Antibody Fv design against a bacterial response regulator transcription factor

Target sequence: MVTLRAAGEQSERQQGGNQALIEPLSERELEVLQLVAAGLSNREISERLFLALSTVKGHNRNIYDKLQVQRRTEAIARARELGIL

Starting Fv, numbered sequentially along each chain: VH: EVQLQESGPSLVKPSQTLSLTCSVTGDSSNIISWSWIRKFPGNKLEYMGYIMLLGNTNYHPSLKSRISITRDTSKNQHYLQLSSVTTEDTATYYCANLSRGYWGEGTLVTVSA VL: DIVLTQSPATLSVTPGDSVSLSCRASQSVRNELHWYQQKSHESPRLLIKYASTLQSGIPSRFSGSGSGTDFTLSINSVETEDFGMYFCQQGNRAIRTFGGGTKLEIK

Folding the sequences together gives this model.
Amino acid sequence: MVTLRAAGEQSERQQGGNQALIEPLSERELEVLQLVAAGLSNREISERLFLALSTVKGHNRNIYDKLQVQRRTEAIARARELGIL
Amino acid sequence: EVQLQESGPSLVKPSQTLSLTCSVTGDSSNIISWSWIRKFPGNKLEYMGYIMLLGNTNYHPSLKSRISITRDTSKNQHYLQLSSVTTEDTATYYCANLSRGYWGEGTLVTVSA
Amino acid sequence: DIVLTQSPATLSVTPGDSVSLSCRASQSVRNELHWYQQKSHESPRLLIKYASTLQSGIPSRFSGSGSGTDFTLSINSVETEDFGMYFCQQGNRAIRTFGGGTKLEIK
Repeated sequence: MVTLRAAGEQSERQQGGNQALIEPLSERELEVLQLVAAGLSNREISERLFLALSTVKGHNRNIYDKLQVQRRTEAIARARELGIL
Repeated sequence: EVQLQESGPSLVKPSQTLSLTCSVTGDSSNIISWSWIRKFPGNKLEYMGYIMLLGNTNYHPSLKSRISITRDTSKNQHYLQLSSVTTEDTATYYCANLSRGYWGEGTLVTVSA
Repeated sequence: DIVLTQSPATLSVTPGDSVSLSCRASQSVRNELHWYQQKSHESPRLLIKYASTLQSGIPSRFSGSGSGTDFTLSINSVETEDFGMYFCQQGNRAIRTFGGGTKLEIK
């Protein structure tokens, strides 16, 4: 499930890039992504948001799938590229 | 436990900039986003936009050219500025965190000559 | 934008009646549909999150159901304190939207 972006796509960054995704991030996923980008571990996120660790991991999987990435650092970078962060 | 309180002028003239402050007190560690919502006469609610923990913002497209949401983390405050107001901007303005259902008391802003 | 259409616009009932309020989304919001109550001169009060999760402190006579595009808020045996406005709100997009509201009033 990896989609390569074509050269020259850098001009597509715009406010609300979440709406450009095939499936946008949910309200909860956006909050989790903020904490991921702030450097919190899954355990720290679960404690801060009062969510089960498994729920946080599920959110991360959904975030990665929607952003079409495999790794945490890729998720942060892609989200910044799209203006979601 | 967490309290949100809007403050600012209640009367603004057309063409001026509406400026509001939201002050957050209590333990706000689980607040990740800070939103502004307004309620027009006739009970219509409009989500205006947010600022998130890392400073990124997102605005309703109809307001994008006139709105700015900023924050001061040291004061635990966030701010709404809406430029070039008209009488159609008359509304009760709320600051909120929708994930937790926290809303301020709301402040009525009347735009009138 | 995702448009939320609430019906009916006004619902006149006698205390003790059971009622259902409808919210229809213009496209799927999955379960990211939330319900608020707002009484005159008060801030909105969150009743239900994620279509069906009753919030702490909300009476059990309130319940929510639905997914995708069709959602229902139900009130079993309406009490006099329940009269007021009810709004649905979608959280499936970063820019949230609200329904136009249903006014629950005494017959």

Nothing here has been measured: the structures and all effects on binding are a model's predictions.

Trial 1. Q: The starting Fv is the first template. Its heavy-chain Leu54, in CDR-H2, rests against target Ala37 and hydrogen-bonds through its backbone to target Gln34. What happens to predicted binding on changing leucine 54 to asparagine? A: It likely goes down sharply. The model cannot place the variant reliably on the target. A polar amide is probably a poor substitute for leucine beside the methyl group of Ala37.

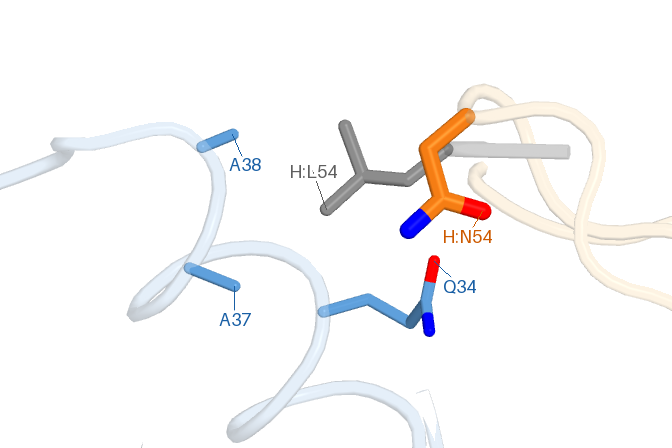
Heavy-chain leucine 54 to asparagine, overlaid on the template's pose near target Gln34, Ala37 and Ala38, with the old side chain gray, the new one orange and target residues blue. The close-ups each come from a single predicted structure, whose polar contacts are dashed; a bond that most other predictions lack is treated as absent in the text.

Trial 2. Q: At the same site beside target Gln34 and Ala37, does changing heavy-chain leucine 54 to arginine favour or disfavour binding? A: It is predicted to disfavour binding strongly. Again no dependable binding arrangement emerges. Arginine has a greasy stem but a charged tip, so both replacements suggest that this spot prefers a nonpolar side chain.

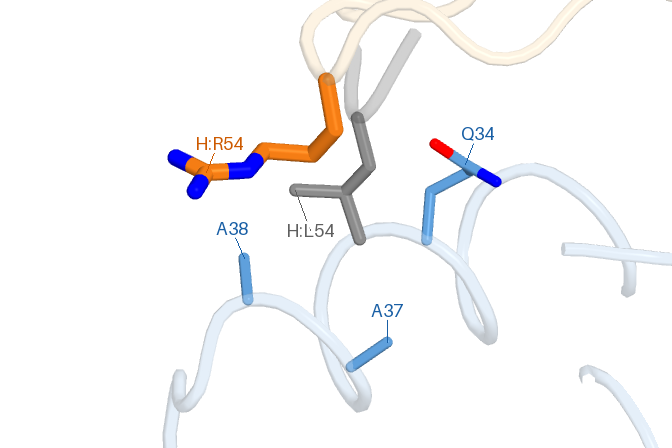
Heavy-chain leucine 54 to arginine, overlaid on the template's pose near target Gln34, Ala37 and Ala38.

Trial 3. Q: Heavy-chain Ser99, in CDR-H3, hydrogen-bonds to target Glu31 and, through its backbone, to target Glu27. Does binding survive serine 99 to aspartate intact? A: No, it is predicted to weaken greatly. The modelled complex becomes uncertain. A likely cause is that aspartate gives up a hydrogen-bond donor and puts negative charge beside the glutamates.

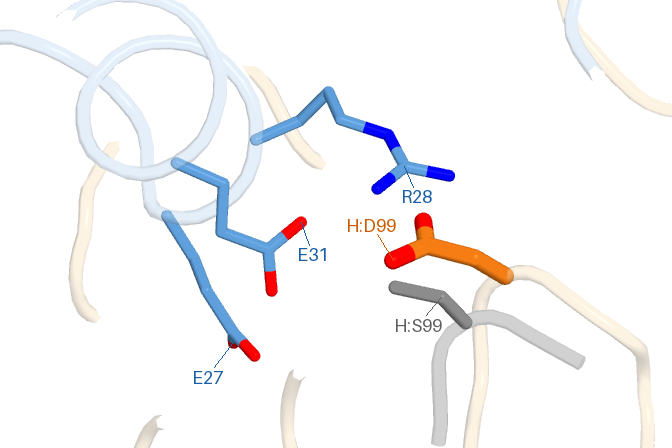
Heavy-chain serine 99 to aspartate, with target Glu27, Arg28 and Glu31.

Trial 4. Q: Heavy-chain Ile32, in CDR-H1, nestles among target Glu31, Gln34, Leu35 and Leu49. How does isoleucine 32 to leucine rate as a modification to binding? A: Very harmful, most likely. The model finds no convincing placement. Leucine matches isoleucine in size and greasiness but branches farther from the backbone, which suggests that shape matters here.

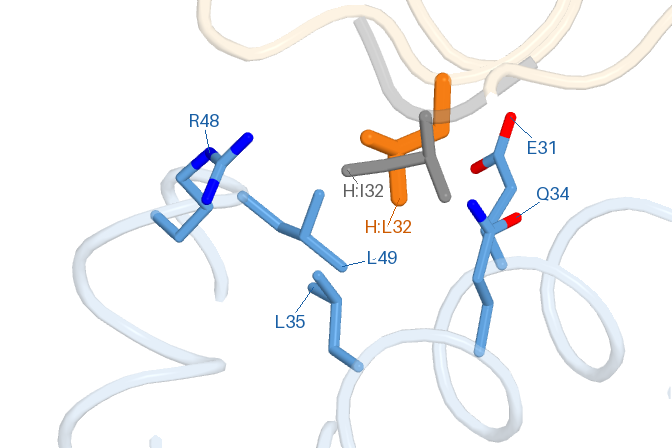
Heavy-chain isoleucine 32 to leucine, with target Glu31, Gln34, Leu35, Arg48 and Leu49.

Trial 5. Q: Light-chain Glu32, in CDR-L1, lies against target Ser26 and hydrogen-bonds to it. Relative to the template, does glutamate 32 to tyrosine give a tighter or a looser binder? A: Much looser, by prediction. The variant's position on the target is unresolved. The ring may be too bulky, or the lost negative charge may matter.

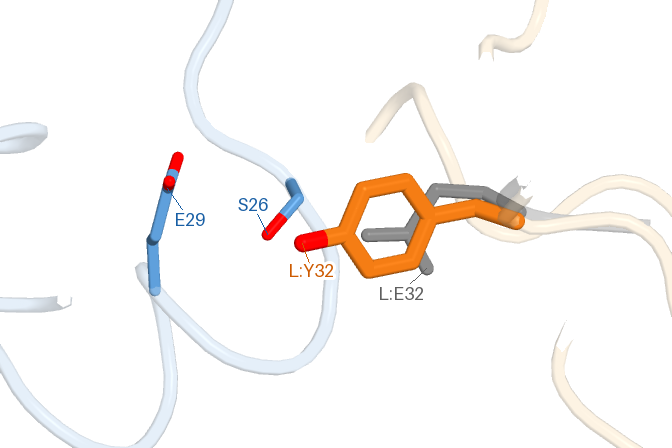
Light-chain glutamate 32 to tyrosine, overlaid on the template's pose near target Ser26 and Glu29.

Trial 6. Q: Heavy-chain Ile32 still fills the hollow between target Glu31, Gln34, Leu35 and Leu49. Does isoleucine 32 to tryptophan give a stronger binder than the template? A: No, it is predicted to be far weaker. No trustworthy complex results. Taken with the leucine replacement, this points to a snug site where hydrophobicity alone is insufficient.

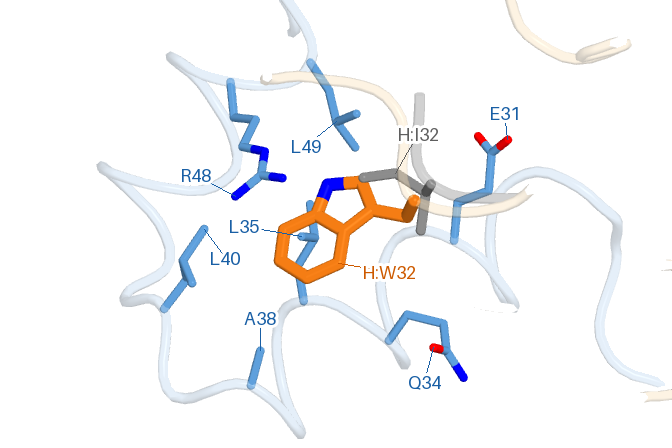
Heavy-chain isoleucine 32 to tryptophan, overlaid on the template's pose near target Glu31, Gln34, Leu35 and Leu49.

Trial 7. Q: Light-chain Tyr50, in CDR-L2, only grazes target Arg28. What happens to binding on changing tyrosine 50 to asparagine? A: It likely goes down steeply. The model no longer settles on a binding position. So light a contact does not explain the loss, though the ring may support neighbouring loops.

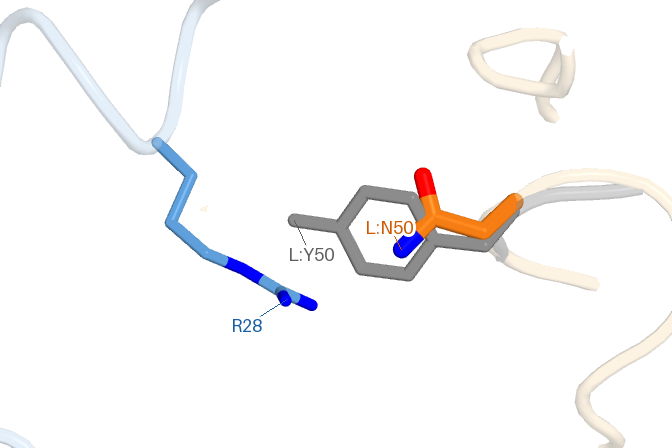
Light-chain tyrosine 50 to asparagine, overlaid on the template's pose near target Arg28.

Trial 8. Q: Heavy-chain Arg100, in CDR-H3, hydrogen-bonds to the backbone of target Leu49. Does arginine 100 to glutamate favour or disfavour binding? A: It is predicted to favour binding strongly, and the variant becomes the template. Glu100 forms a salt bridge with target Arg28, while heavy-chain Asn30 comes to rest against target Leu49. The gain plausibly comes from offering Arg28 an opposite charge in place of a like one.

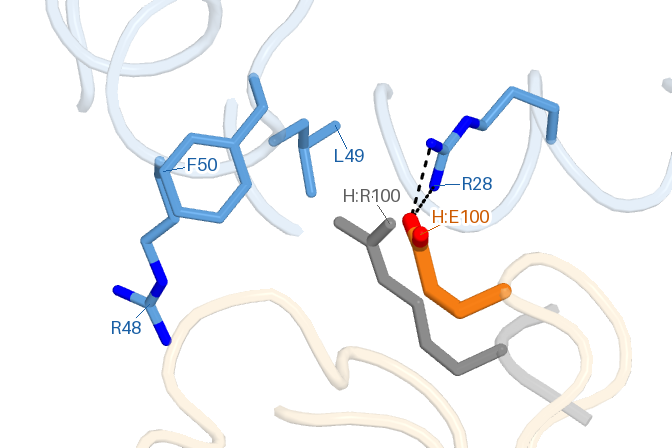
Heavy-chain arginine 100 to glutamate, with target Arg28, Arg48, Leu49 and Phe50.

Trial 9. Q: Heavy-chain Leu98, in CDR-H3, brushes target Glu27. Does binding survive leucine 98 to isoleucine intact? A: Yes, predicted binding is about the same, and the template is unchanged. Ile98 makes no lasting contact with the target, while heavy-chain Tyr50 now leans on Glu27. This marginal position probably puts little demand on side-chain branching.

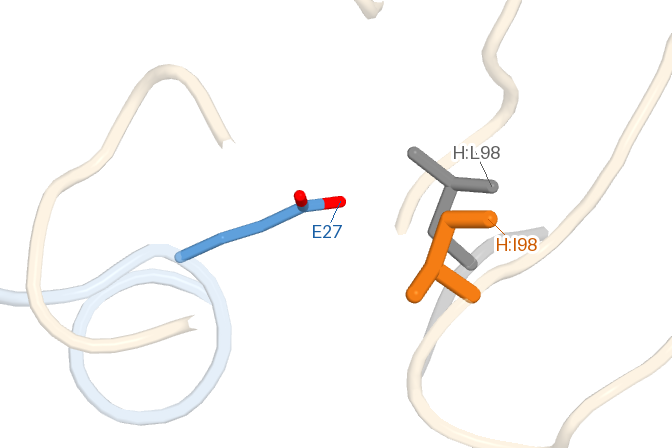
Heavy-chain leucine 98 to isoleucine, with target Glu27.

Trial 10. Q: In this template, heavy-chain Ser99 hydrogen-bonds to target Glu27 and Glu31, also engaging Glu27 through its backbone. How does serine 99 to phenylalanine rate as a modification to binding? A: Harmful, most likely. Phe99 lies against target Glu27 and Arg28, but the hydrogen bonds are gone. Neither phenylalanine nor aspartate offers serine's hydroxyl, so this acidic patch seems to prefer a small, neutral donor.

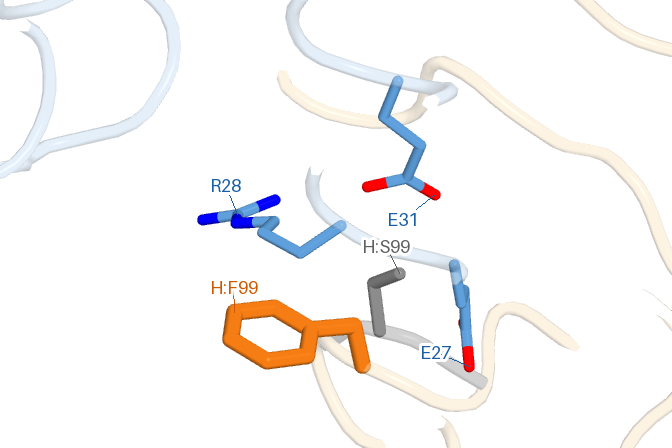
Heavy-chain serine 99 to phenylalanine, with target Glu27, Arg28 and Glu31.

Trial 11. Q: Heavy-chain Ser29, in CDR-H1, hydrogen-bonds through its backbone to target Arg48. Relative to the template, does serine 29 to isoleucine give a tighter or a looser binder? A: Tighter, by prediction, and this variant becomes the template. Ile29 keeps the backbone bond and adds side-chain contact with Arg48. Arginine's long carbon stem can partner a hydrophobic group, which probably accounts for the gain.

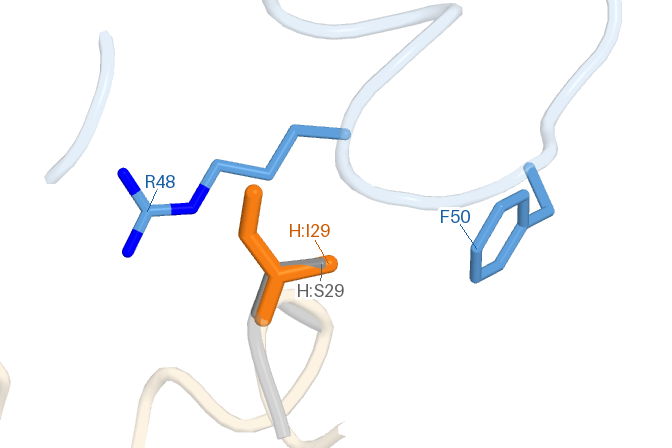
Heavy-chain serine 29 to isoleucine, with target Arg48 and Phe50.

Trial 12. Q: Heavy-chain Asn97, in CDR-H3, hydrogen-bonds to target Glu31. Does asparagine 97 to histidine give a stronger binder than the template? A: No, it is predicted to be much weaker. Yet His97 keeps the bond to Glu31, and a close approach between the like charges of light-chain Lys49 and target Arg28 disappears. The contacts do not explain this result; the larger ring may strain the loop.

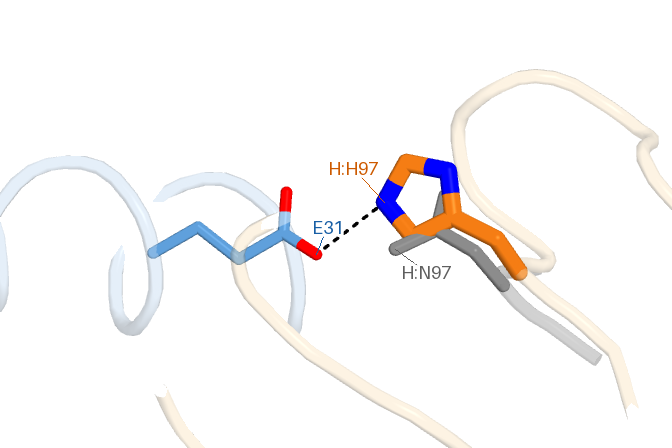
Heavy-chain asparagine 97 to histidine, with target Glu31.

Trial 13. Q: Heavy-chain Asn56, in CDR-H2, hydrogen-bonds to target Gln34 and to the backbone of target Leu85, whose surface it also touches. What happens to binding on changing asparagine 56 to tryptophan? A: It likely goes down a long way. Trp56 touches target Gln14, Gln34 and Leu85 without those hydrogen bonds. Elsewhere, heavy-chain Ile29 reaches target Phe50, and heavy-chain Ser33 and Tyr47 bond to target Glu27. However, heavy-chain Ile32, Leu54 and Asn97 lose their contacts with target Gln34, Ala37 and Glu31, respectively. The bulky ring appears to shift the interface at a net cost.

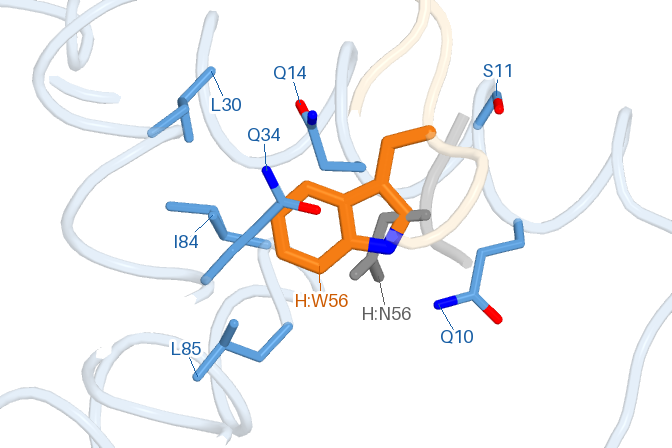
Heavy-chain asparagine 56 to tryptophan, with target residues including Gln14, Gln34, Ile84 and Leu85.

Trial 14. Q: Light-chain Arg96, in CDR-L3, lies against target Glu27 and forms a salt bridge with it. Does arginine 96 to glycine favour or disfavour binding? A: It is predicted to favour binding, and the variant becomes the template. Gly96 has no persistent target contact, but heavy-chain Tyr47 and Tyr50 close in on Glu27, with framework residue Tyr47 hydrogen-bonding to it. Heavy-chain Met52 and Asn97 lose contacts with target Glu31, and heavy-chain Ser99 loses its backbone bond to Glu27. Removing the arginine may make room for Glu27 to sit against the tyrosines, outweighing the lost salt bridge.

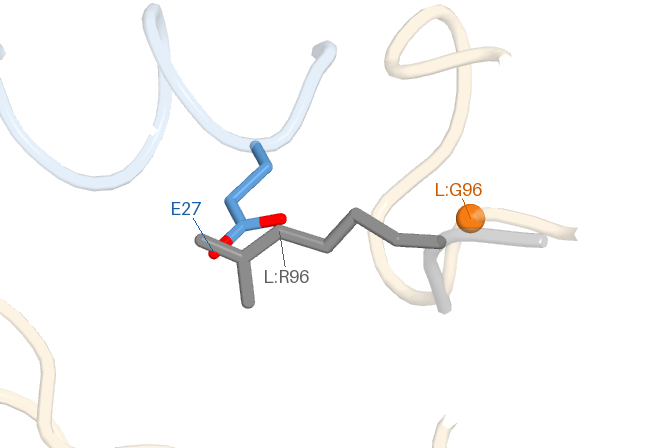
Light-chain arginine 96 to glycine, with target Glu27.

Trial 15. Q: Light-chain Glu32 hydrogen-bonds to target Ser26 and sits near the like charge of target Glu29. Does binding survive glutamate 32 to aspartate intact? A: Yes, it is predicted to stay about level, and the template is kept. The shorter Asp32 hardly reaches Ser26, so the hydrogen bond seems dispensable, or its loss is offset by less repulsion from Glu29. The earlier tyrosine result therefore more likely reflects bulk or the loss of the acidic group.

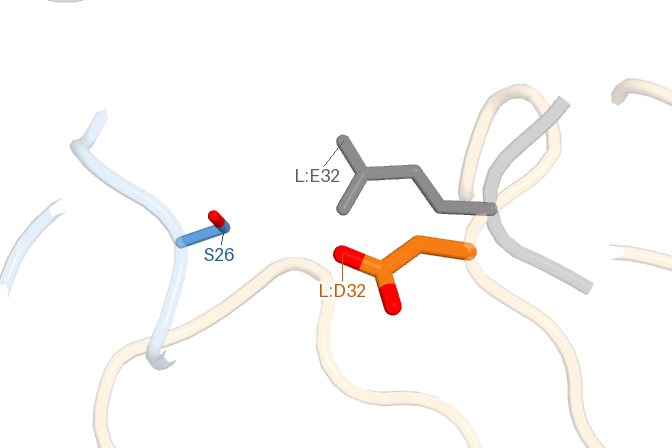
Light-chain glutamate 32 to aspartate, with target Ser26.

Trial 16. Q: Light-chain Asn92, in CDR-L3, skims target Pro24, Leu25 and Ser26. How does asparagine 92 to arginine rate as a modification to binding? A: Neutral, most likely, so it is not carried forward. Arg92 forms a salt bridge with target Glu23 but approaches positively charged target Lys66. Heavy-chain Ser33 gains a bond to target Glu27. Light-chain Gly91 loses its backbone bond to Glu27, and light-chain Glu32 loses both its bond to target Ser26 and its closeness to target Glu29. The gains and losses appear to cancel.

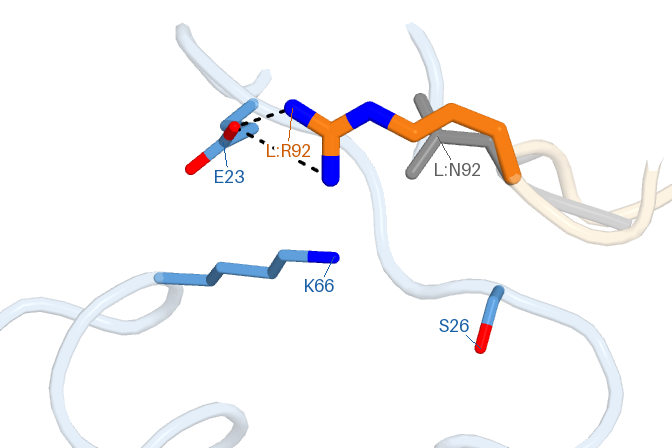
Light-chain asparagine 92 to arginine, with target Glu23, Ser26 and Lys66.

Trial 17. Q: Heavy-chain Leu54 now rests against both target Gln34 and Ala37, keeping its backbone bond to Gln34. Relative to the template, does leucine 54 to serine give a tighter or a looser binder? A: Far looser, by prediction. The model cannot locate the variant on the target with any certainty. Small, medium and long polar side chains all fare badly here, suggesting that leucine's hydrophobic contact is what they lack.

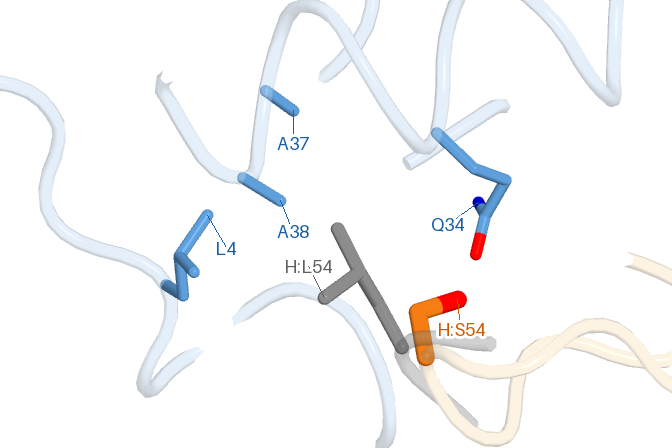
Heavy-chain leucine 54 to serine, overlaid on the template's pose near target Gln34, Ala37 and Ala38.

The best design overall is the template from trial 14. It carries heavy-chain arginine 100 to glutamate, heavy-chain serine 29 to isoleucine and light-chain arginine 96 to glycine. It is predicted to bind far better than the starting Fv, and its interface is modelled with confidence.

Final sequence: VH: EVQLQESGPSLVKPSQTLSLTCSVTGDSINIISWSWIRKFPGNKLEYMGYIMLLGNTNYHPSLKSRISITRDTSKNQHYLQLSSVTTEDTATYYCANLSEGYWGEGTLVTVSA VL: DIVLTQSPATLSVTPGDSVSLSCRASQSVRNELHWYQQKSHESPRLLIKYASTLQSGIPSRFSGSGSGTDFTLSINSVETEDFGMYFCQQGNRAIGTFGGGTKLEIK

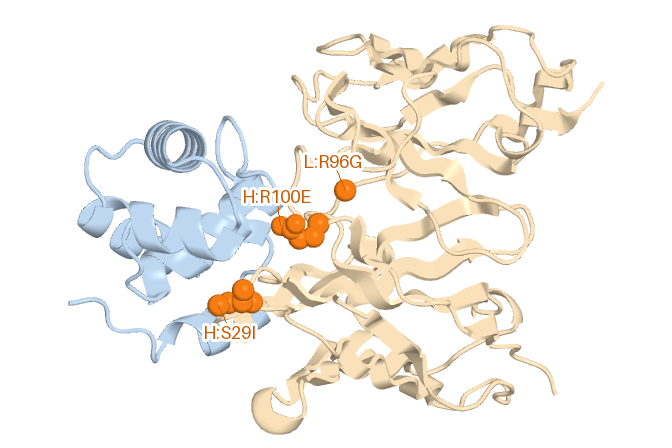
The whole final complex, with the target pale blue, the binder pale orange and side chains that differ from the start as orange spheres.

What does this target want from a binder? Along its helix from Glu27 to Ala37, the predictions favour closely fitting hydrophobic side chains alongside small hydrogen-bond donors. Heavy-chain position 32 prefers isoleucine against target Leu35 and Leu49, and position 54 prefers leucine against target Ala37. Heavy-chain Ser99 suits target Glu31, and heavy-chain Asn56 suits target Gln34.

The predictions also favour an acid at heavy-chain 100 for target Arg28, and a hydrophobic side chain at heavy-chain 29 for the stem of target Arg48. Glycine at light-chain 96 apparently leaves target Glu27 room to meet heavy-chain Tyr47 and Tyr50. Either acid serves at light-chain 32, and heavy-chain 98 and light-chain 92 tolerate the replacements tried.

The predictions argue against polar side chains at heavy-chain 54, reshaping heavy-chain Ile32, and negative charge at heavy-chain 99. They also discourage the rings tried at heavy-chain 56, 97 and 99 and light-chain 32, and exchanging light-chain Tyr50 for asparagine.